The target is a YbjN domain-containing protein from a Leptospiraceae bacterium, or possibly one domain of it. The site is a mostly helical surface, flanked by strands and loops, where hydrophobic side chains lie among charged ones.

Target sequence: MSISMQKVQRFCRELELELTADSDGGFLFQYDSALLHIQAQQPEGSPEEFIQITCLVAHAVPASAELCAELLEHNAGLPFGAFALLNGNIILRQTLLGGEHIDIDEFRITFFAMAIAADRFDDMIVKRYGGRRAIDLIKEHGRLDFAWAL

Starting design, a 91-residue minibinder: DDDDDDDEDDEEREERILRRAKFQEKFLRYGARKAEDDDELDDAVDDFLFLLRIYFRYSDDDDAAEFLKVIVKIFKEIIKEYKEALKRIKR

This is the structural model for those sequences.
Amino acid sequence: MSISMQKVQRFCRELELELTADSDGGFLFQYDSALLHIQAQQPEGSPEEFIQITCLVAHAVPASAELCAELLEHNAGLPFGAFALLNGNIILRQTLLGGEHIDIDEFRITFFAMAIAADRFDDMIVKRYGGRRAIDLIKEHGRLDFAWAL
Amino acid sequence: DDDDDDDEDDEEREERILRRAKFQEKFLRYGARKAEDDDELDDAVDDFLFLLRIYFRYSDDDDAAEFLKVIVKIFKEIIKEYKEALKRIKR
Repeated sequence: MSISMQKVQRFCRELELELTADSDGGFLFQYDSALLHIQAQQPEGSPEEFIQITCLVAHAVPASAELCAELLEHNAGLPFGAFALLNGNIILRQTLLGGEHIDIDEFRITFFAMAIAADRFDDMIVKRYGGRRAIDLIKEHGRLDFAWAL
Repeated sequence: DDDDDDDEDDEEREERILRRAKFQEKFLRYGARKAEDDDELDDAVDDFLFLLRIYFRYSDDDDAAEFLKVIVKIFKEIIKEYKEALKRIKR
């Protein structure tokens, strides 16, 4: 386990957030309808680790110009993260510096803000454009593996 | 359509809203417990209000009103925590 992931685990214990392990070595956190994934990455040749927080907002959404324009408009107003399309899914993603650079204050404001936004936004998107929320996939398949969903 | 929100009865909706409010309470409780002076306590409250604004940004009026009612009920417990933190700081 990387230093960044050890810190994330410690931060979440201090914040009373219950993480579960994903098959890819990352962590999962379910907040109401949203599922958040946390994984450290270190680009080859870089001394810097990064922490990537990804929310699955909507699974298997038909793409359209209207959807893309709406996501871009929301991105301009988001304090943390950006919506993106990935393999037919809508995600909300933020990257933070890890290792020595991450502290609990930076982590917690980002993580809570993203969880709240994803949970509130997923209902609106699925209602307008279709697809399924993370919680709907969990109900249908039991546990959700993040690498499997994306 | 009629099945999405309507599958949830009133008790289930209240429990969901309570879970959402308790998630935001968890954020404030940590910040208030760690504050070492009045400025840090004010910052903790400001960050909590920031998260409330995110919640309301993606809520219609009915959802916002319902969530606010639950938040107000929890605030009495949060105010106790804030007052205890303030006593520690004024030493």

Every structure here is a prediction, and every change in binding is a model's judgment rather than a lab measurement.

The binder's first helix lays F23, F27 and Y30 against the target, and its second adds F50, L51, I54, Y55 and Y58. They cover a patch around the target's I109, F112 and I116. Each step mutates the binder and is compared with the current lead, initially the starting design.

## Step 1: F27I/R57K

With F27I/R57K, the design is about as likely to bind, by the model, and the current lead stays. Isoleucine still packs against the target's R108 and F112, but loses F27's contact with I109 and its backbone hydrogen bond to R108. Lysine keeps R57's hydrogen bond to the target's G77 backbone. A new salt bridge from binder D47 to target R108 may offset the losses.

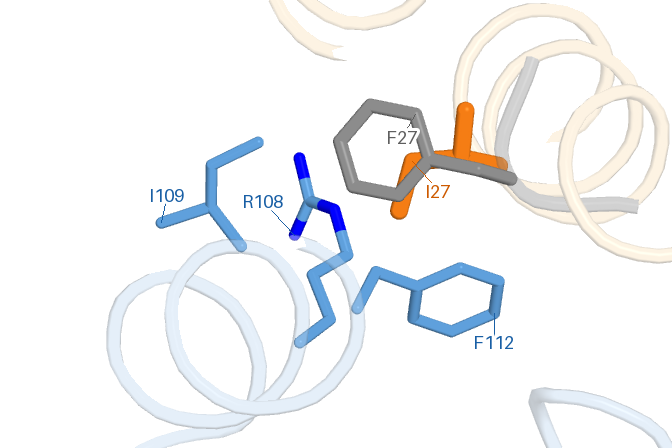
F27I beside the target's R108, I109 and F112, with the old side chain gray, the new one orange and target residues blue. Dashes in these pictures mark polar contacts in a single prediction; the text counts only contacts that most of the models share.

## Step 2: F23Y/F27L

F23Y/F27L makes a far poorer predicted binder. F23 sits among the target's L17, F29, Y31, F112, A115 and I116, and tyrosine loses A115 and I116. Its hydroxyl may be awkward in this greasy pocket, since burying a polar group without a partner is costly. L27 makes the same contacts as the tolerated I27, which casts suspicion on position 23.

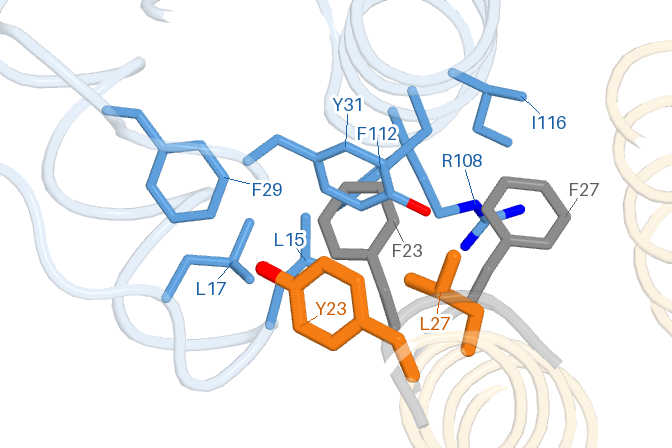
F23Y and F27L with the target's L17, F29, Y31, R108, F112 and I116.

## Step 3: R20T/F23R/Y30S

The model finds R20T/F23R/Y30S much less likely to bind. R23 forms a salt bridge with the target's D32 but, of the pocket residues, touches only Y31. T20 trades salt bridges to the target's D32 and D119 for a hydrogen bond to D32. Serine is too short to replace Y30's packing on the target's E14, L15, I104 and R108. Losing both rings probably outweighs the new polar contacts.

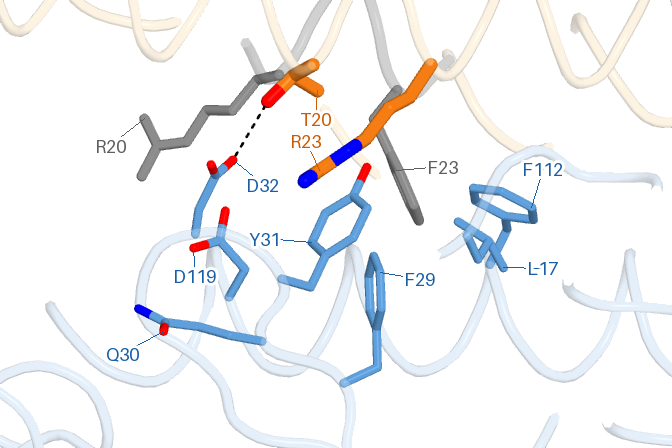
F23R and R20T near the target's F29, Y31, D32, F112 and D119.

## Step 4: F27I/R33Y/D63E

Next comes F27I/R33Y/D63E, a poorer predicted binder. I27 behaves as in step 1, and E63 preserves D63's salt bridge to the target's R120. Y33 gives up R33's salt bridge to the target's E16 and finds no steady partner. That is a plausible cause, though it is not tested alone.

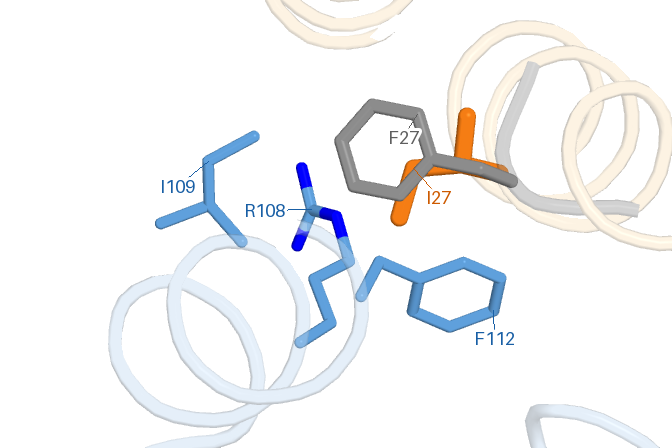
F27I against the target's R108, I109 and F112.

## Step 5: F23R/F50I/Y55W

F23R/F50I/Y55W is far less likely to bind, by the model. Arginine again pairs with the target's D32 and abandons most of the pocket. I50 holds the target's P79 and I109 but loses F80, while W55 packs on I116 and R120 as tyrosine does. The recurring pattern suggests that a salt bridge cannot replace F23's hydrophobic packing.

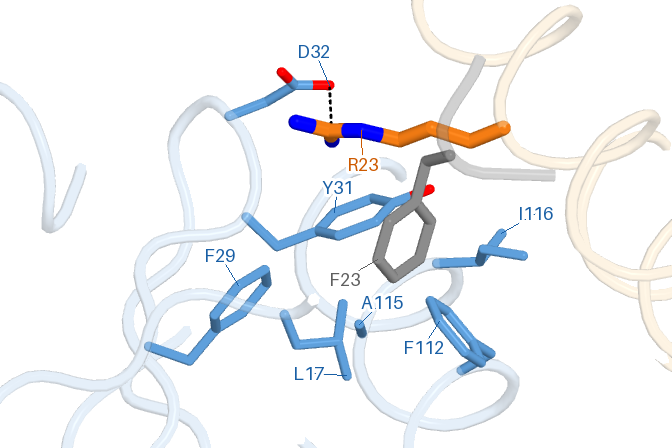
F23R with the target's L17, F29, Y31, D32, F112 and I116.

## Step 6: R16E/F23L/F27I

Combining R16E/F23L/F27I gives a poorer predicted binder. L23 keeps the target's Y31, F112 and I116 but misses L17, F29 and A115, so being hydrophobic may not be enough without the ring's reach. Binder E16 loses R16's contact with the target's D32, and I27 again lets go of target I109.

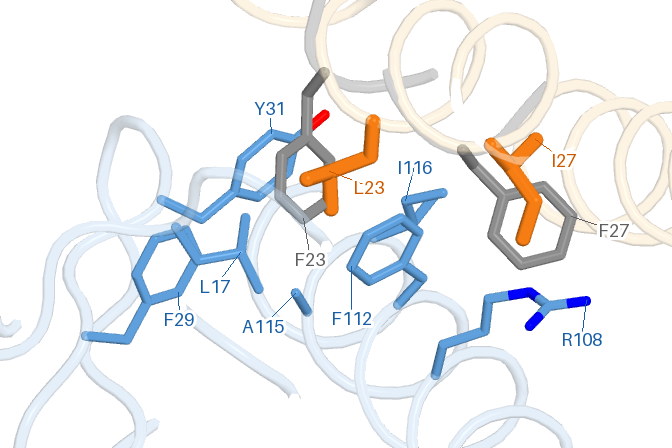
F23L and F27I among the target's F29, Y31, R108, F112 and I116.

## Step 7: Q24K/Y55W

Q24K/Y55W leaves the design less likely to bind, by the model. Both new residues keep their predecessors' partners, and K24 even adds a hydrogen bond to the target's Y31. The losses lie nearby: binder I54 comes away from the target's I116 and A117, and binder D47 from I109. The bulkier tryptophan may be unseating the second helix.

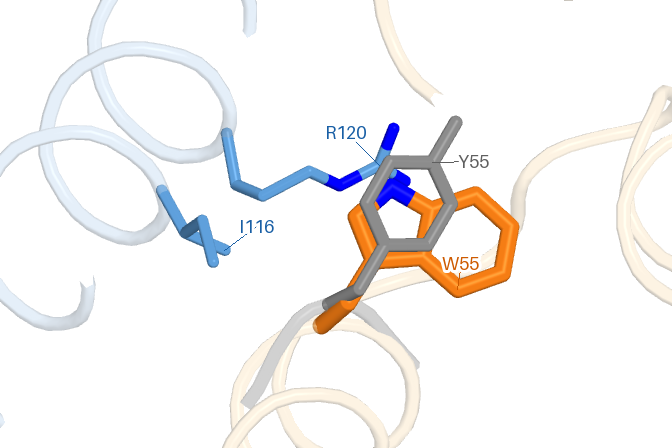
Y55W next to the target's I116 and R120.

## Step 8: R20P/K26M/R57D

A much poorer predicted binder results from R20P/K26M/R57D. Proline removes R20's salt bridges and tends to disrupt helices. M26 touches the target's F112, but gives up K26's packing on L15 and E16 and its hydrogen bond to the E16 backbone. Aspartate, short and unable to donate a side-chain hydrogen bond, loses R57's link to target G77. Any of these could contribute.

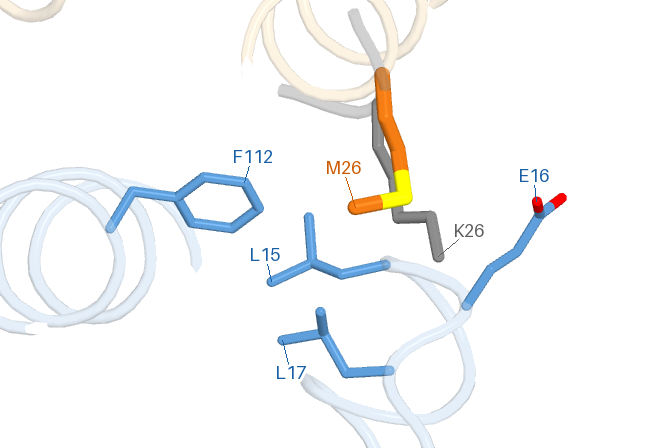
K26M with the target's L15, E16, L17 and F112.

## Step 9: I54Y/Y58W

The model rates I54Y/Y58W less likely to bind. Y54 meets the same target residues as isoleucine: P79, A113, I116 and A117. W58 keeps the target's R120 and F121 and adds a backbone hydrogen bond to R120, but loses A117. Binder F23 and Y55 both lose target I116, suggesting that the extra bulk props the interface open.

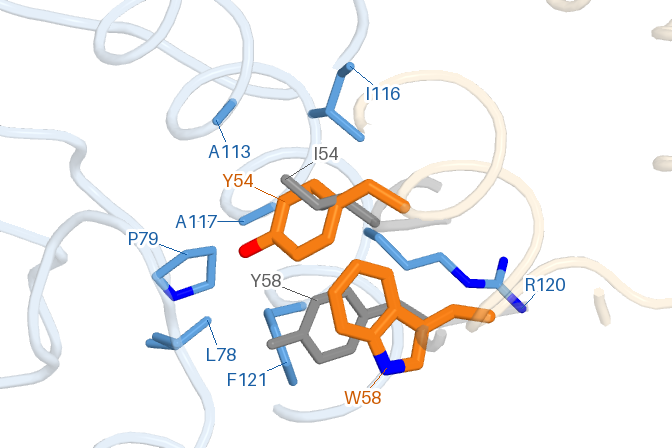
I54Y and Y58W facing the target's P79, A113, I116, A117, R120 and F121.

## Step 10: F23Y/L51M

F23Y/L51M is a far poorer predicted binder. Methionine retains L51's contacts with the target's I109, F112, A113 and I116, while Y23 again loses A115 and I116. Seeing this with a different companion mutation strengthens the case against the hydroxyl.

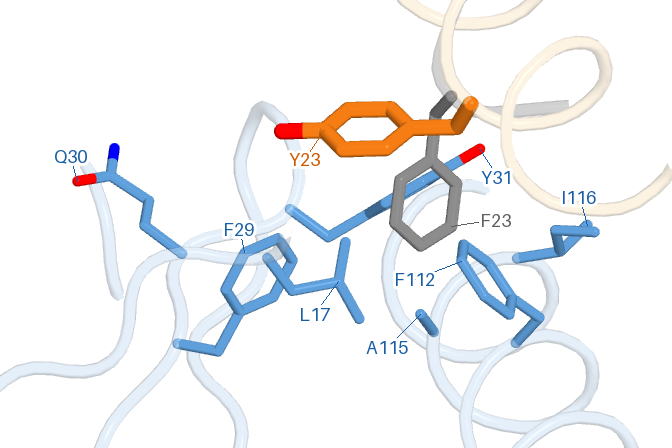
F23Y among the target's L17, F29, Y31, F112, A115 and I116.

## Step 11: R16N/F23M/S59Y

With R16N/F23M/S59Y, binding becomes much less likely, by the model. M23 also misses the target's A115 and I116, so a flexible chain seems a poor stand-in for a flat ring. N16 has no steady contact, and Y59 replaces serine's hydrogen bond to target R120 with packing.

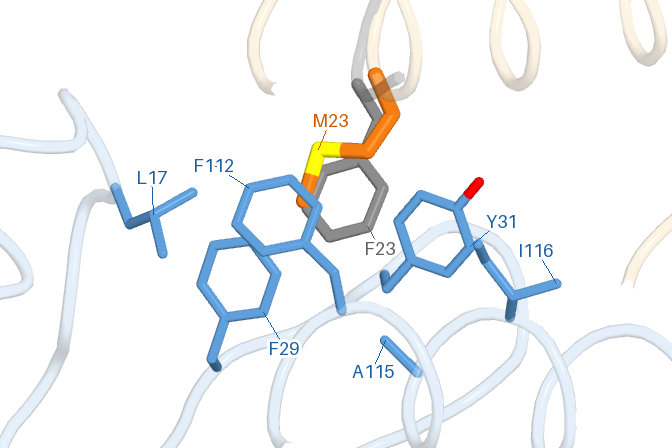
F23M with the target's L17, F29, Y31, F112, A115 and I116.

## Step 12: F23H/F50W/Y58D

F23H/F50W/Y58D yields a much poorer predicted binder. Histidine, a smaller and more polar ring, touches only the target's Y31. D58 gains a salt bridge to target R120 but sheds tyrosine's packing on A117, R120 and F121. W50 keeps F50's partners, so the lost packing at 23 and 58 is the likelier explanation.

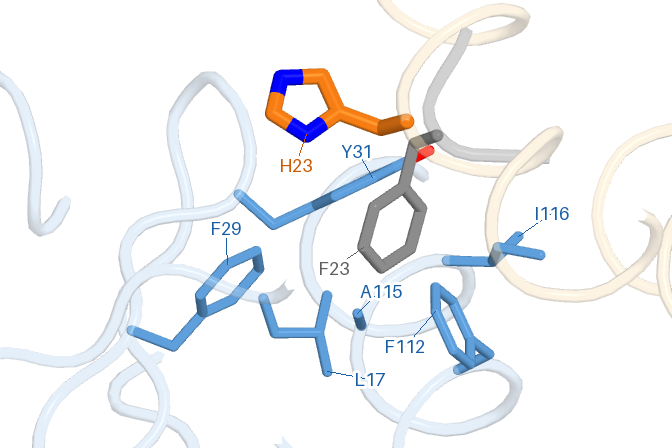
F23H near the target's L17, F29, Y31, F112 and I116.

## Step 13: R16F/R33I/Y58Q

By the model, R16F/R33I/Y58Q is far less likely to bind. Neither F16 nor I33 holds a steady contact, leaving the target's D32 and E16 without those arginines. Q58 touches only target F121. F23 is retained here, so the drop suggests that Y58, the outlying arginines or both also matter.

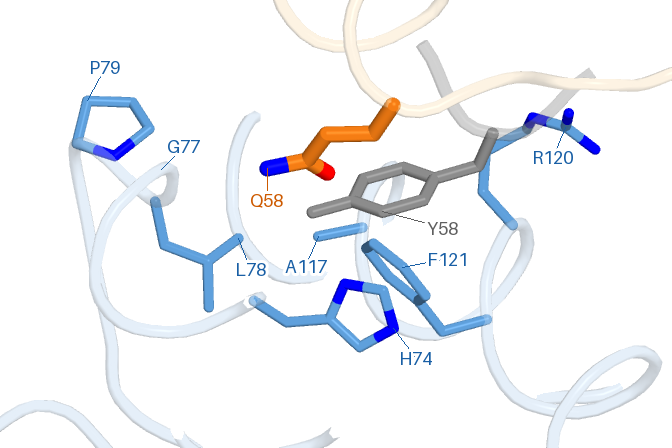
Y58Q with the target's H74, P79, A117, R120 and F121.

## Step 14: D1S/D43K

D1S/D43K is a better predicted binder and becomes the current lead. Position 1 opens the binder's acidic tail and position 43 lies in its second helix. Neither touches the target steadily before or after, so contacts don't explain the gain. Both mutations make the binder less negative, which might ease repulsion from an acidic target.

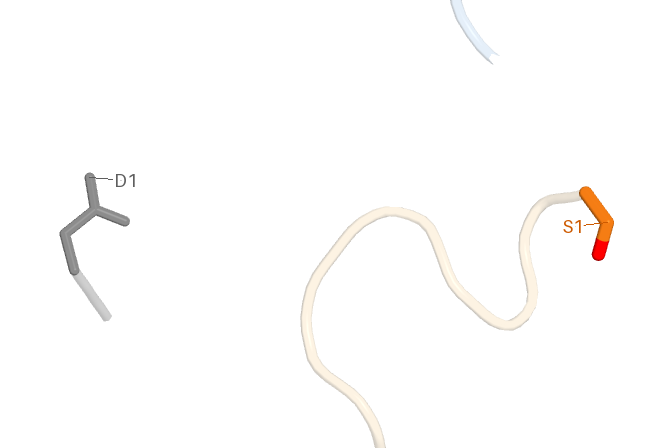
D1S, with the old binder laid onto the new pose and no target residue close enough to draw.

## Step 15: D4A/F23Y/F50M

Added to the new lead, D4A/F23Y/F50M makes binding less likely, by the model. Position 4 has no steady contact either way, and M50 keeps the target's P79, F80 and I109. Y23 holds only target F29 and Y31, losing F112, A115 and I116. Once more, tyrosine's fit is the main suspect.

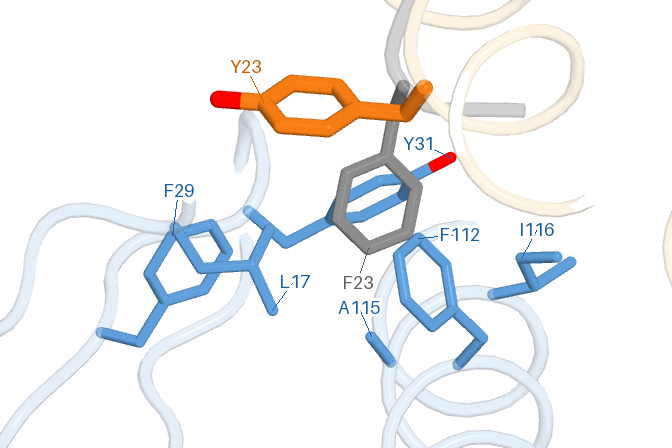
F23Y beside the target's F29, Y31, F112, A115 and I116.

## Step 16: Y30V/L51V

Y30V/L51V produces a poorer predicted binder. V30 keeps the target's L15 but cannot reach I104 or R108. V51 merely grazes the target's I109 and I116, where leucine packs against both, plus F112 and A113. Valine seems too short at one or both positions, and salt bridges gained elsewhere do not make up for it.

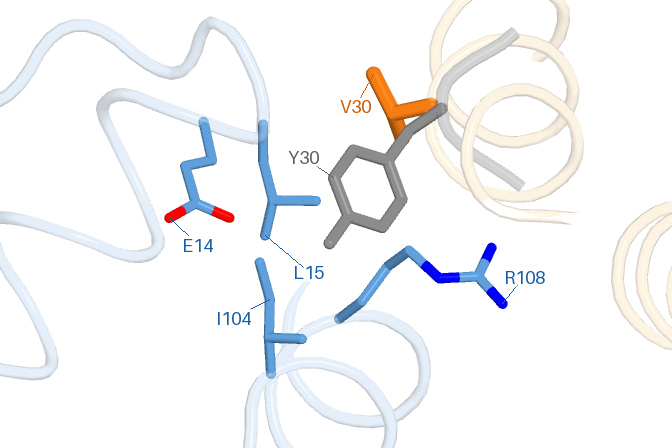
Y30V with the target's E14, L15, I104 and R108.

## Step 17: R20S/F50L/R91Q

R20S/F50L/R91Q is an about equally good predicted binder, so the current lead stays. L50 keeps all of F50's partners, and position 91 makes no steady contact. S20 loses the salt bridges to the target's D32 and D119, which therefore look dispensable here. New links from binder K34 to target E14 and binder Y58 to target H74 may compensate.

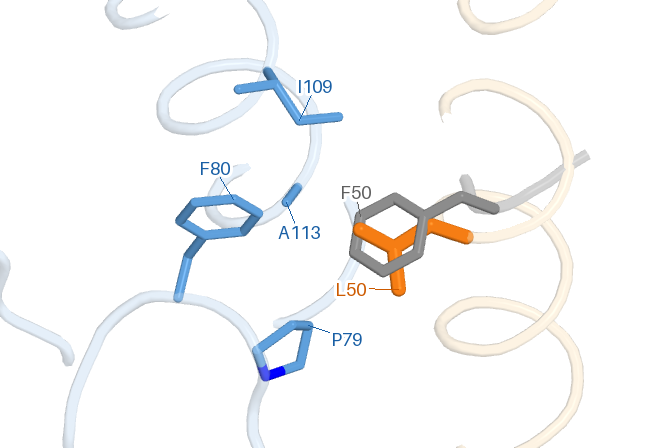
F50L against the target's P79, F80, I109 and A113.

## Step 18: D2S/F50L/K76N

The model finds D2S/F50L/K76N more likely to bind, and it becomes the current lead. L50 packs on the target's P79 and I109 but loses F80, and position 76, in the third helix, stays clear of the target. The tail now engages: S2 brushes target R133, and S1 hydrogen-bonds through its backbone to target D119 and D122. Removing another aspartate may let the tail approach this acidic edge, although no mutation is isolated.

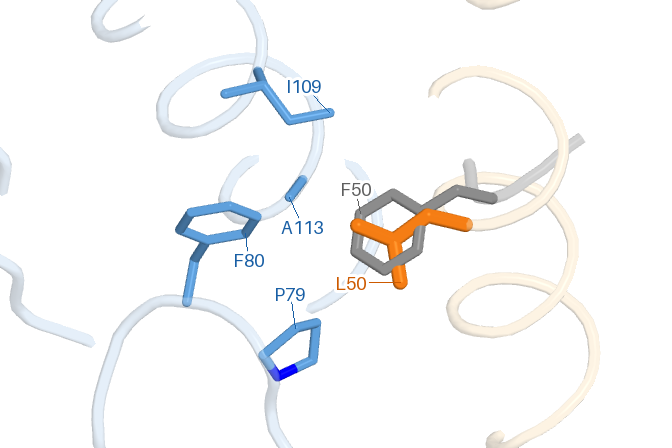
F50L with the target's P79, F80, I109 and A113.

## What the target wants

The best design overall comes from step 18 and carries D1S/D2S/D43K/F50L/K76N. It is a better predicted binder than the start, with a confidently modelled interface.

Final sequence: SSDDDDDEDDEEREERILRRAKFQEKFLRYGARKAEDDDELDKAVDDFLLLLRIYFRYSDDDDAAEFLKVIVKIFNEIIKEYKEALKRIKR

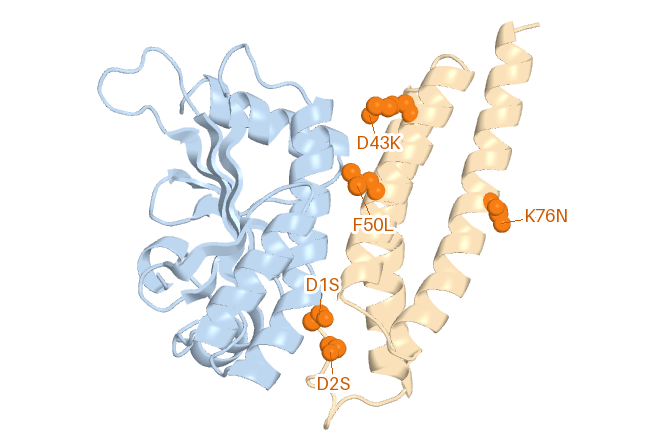
The final complex, with the target pale blue, the binder pale orange and side chains that differ from the start as orange spheres.

The predictions favor phenylalanine at binder position 23, packed among the target's F29, Y31, F112, A115 and I116. Every design with tyrosine, histidine, leucine, methionine or arginine there fares worse, though always alongside other mutations. They also favor keeping the binder's Y30 and Y58 as broad aromatics at the edges, with L51, I54 and Y55 fitted around target I116. Binder positions 27 and 50 appear more forgiving, accepting isoleucine and leucine respectively.

At the rim, the modelled interface suits hydrogen-bond donors at binder positions 26, 57 and 59 and positive charge near the target's E16 and D32, although binder R20 can be spared. Both predicted gains come with an aspartate-to-serine change at the start of the tail. The things to avoid, by these predictions, are extra bulk around binder positions 54, 55 and 58, short side chains at 30 and 51, and trading hydrophobic packing for a salt bridge.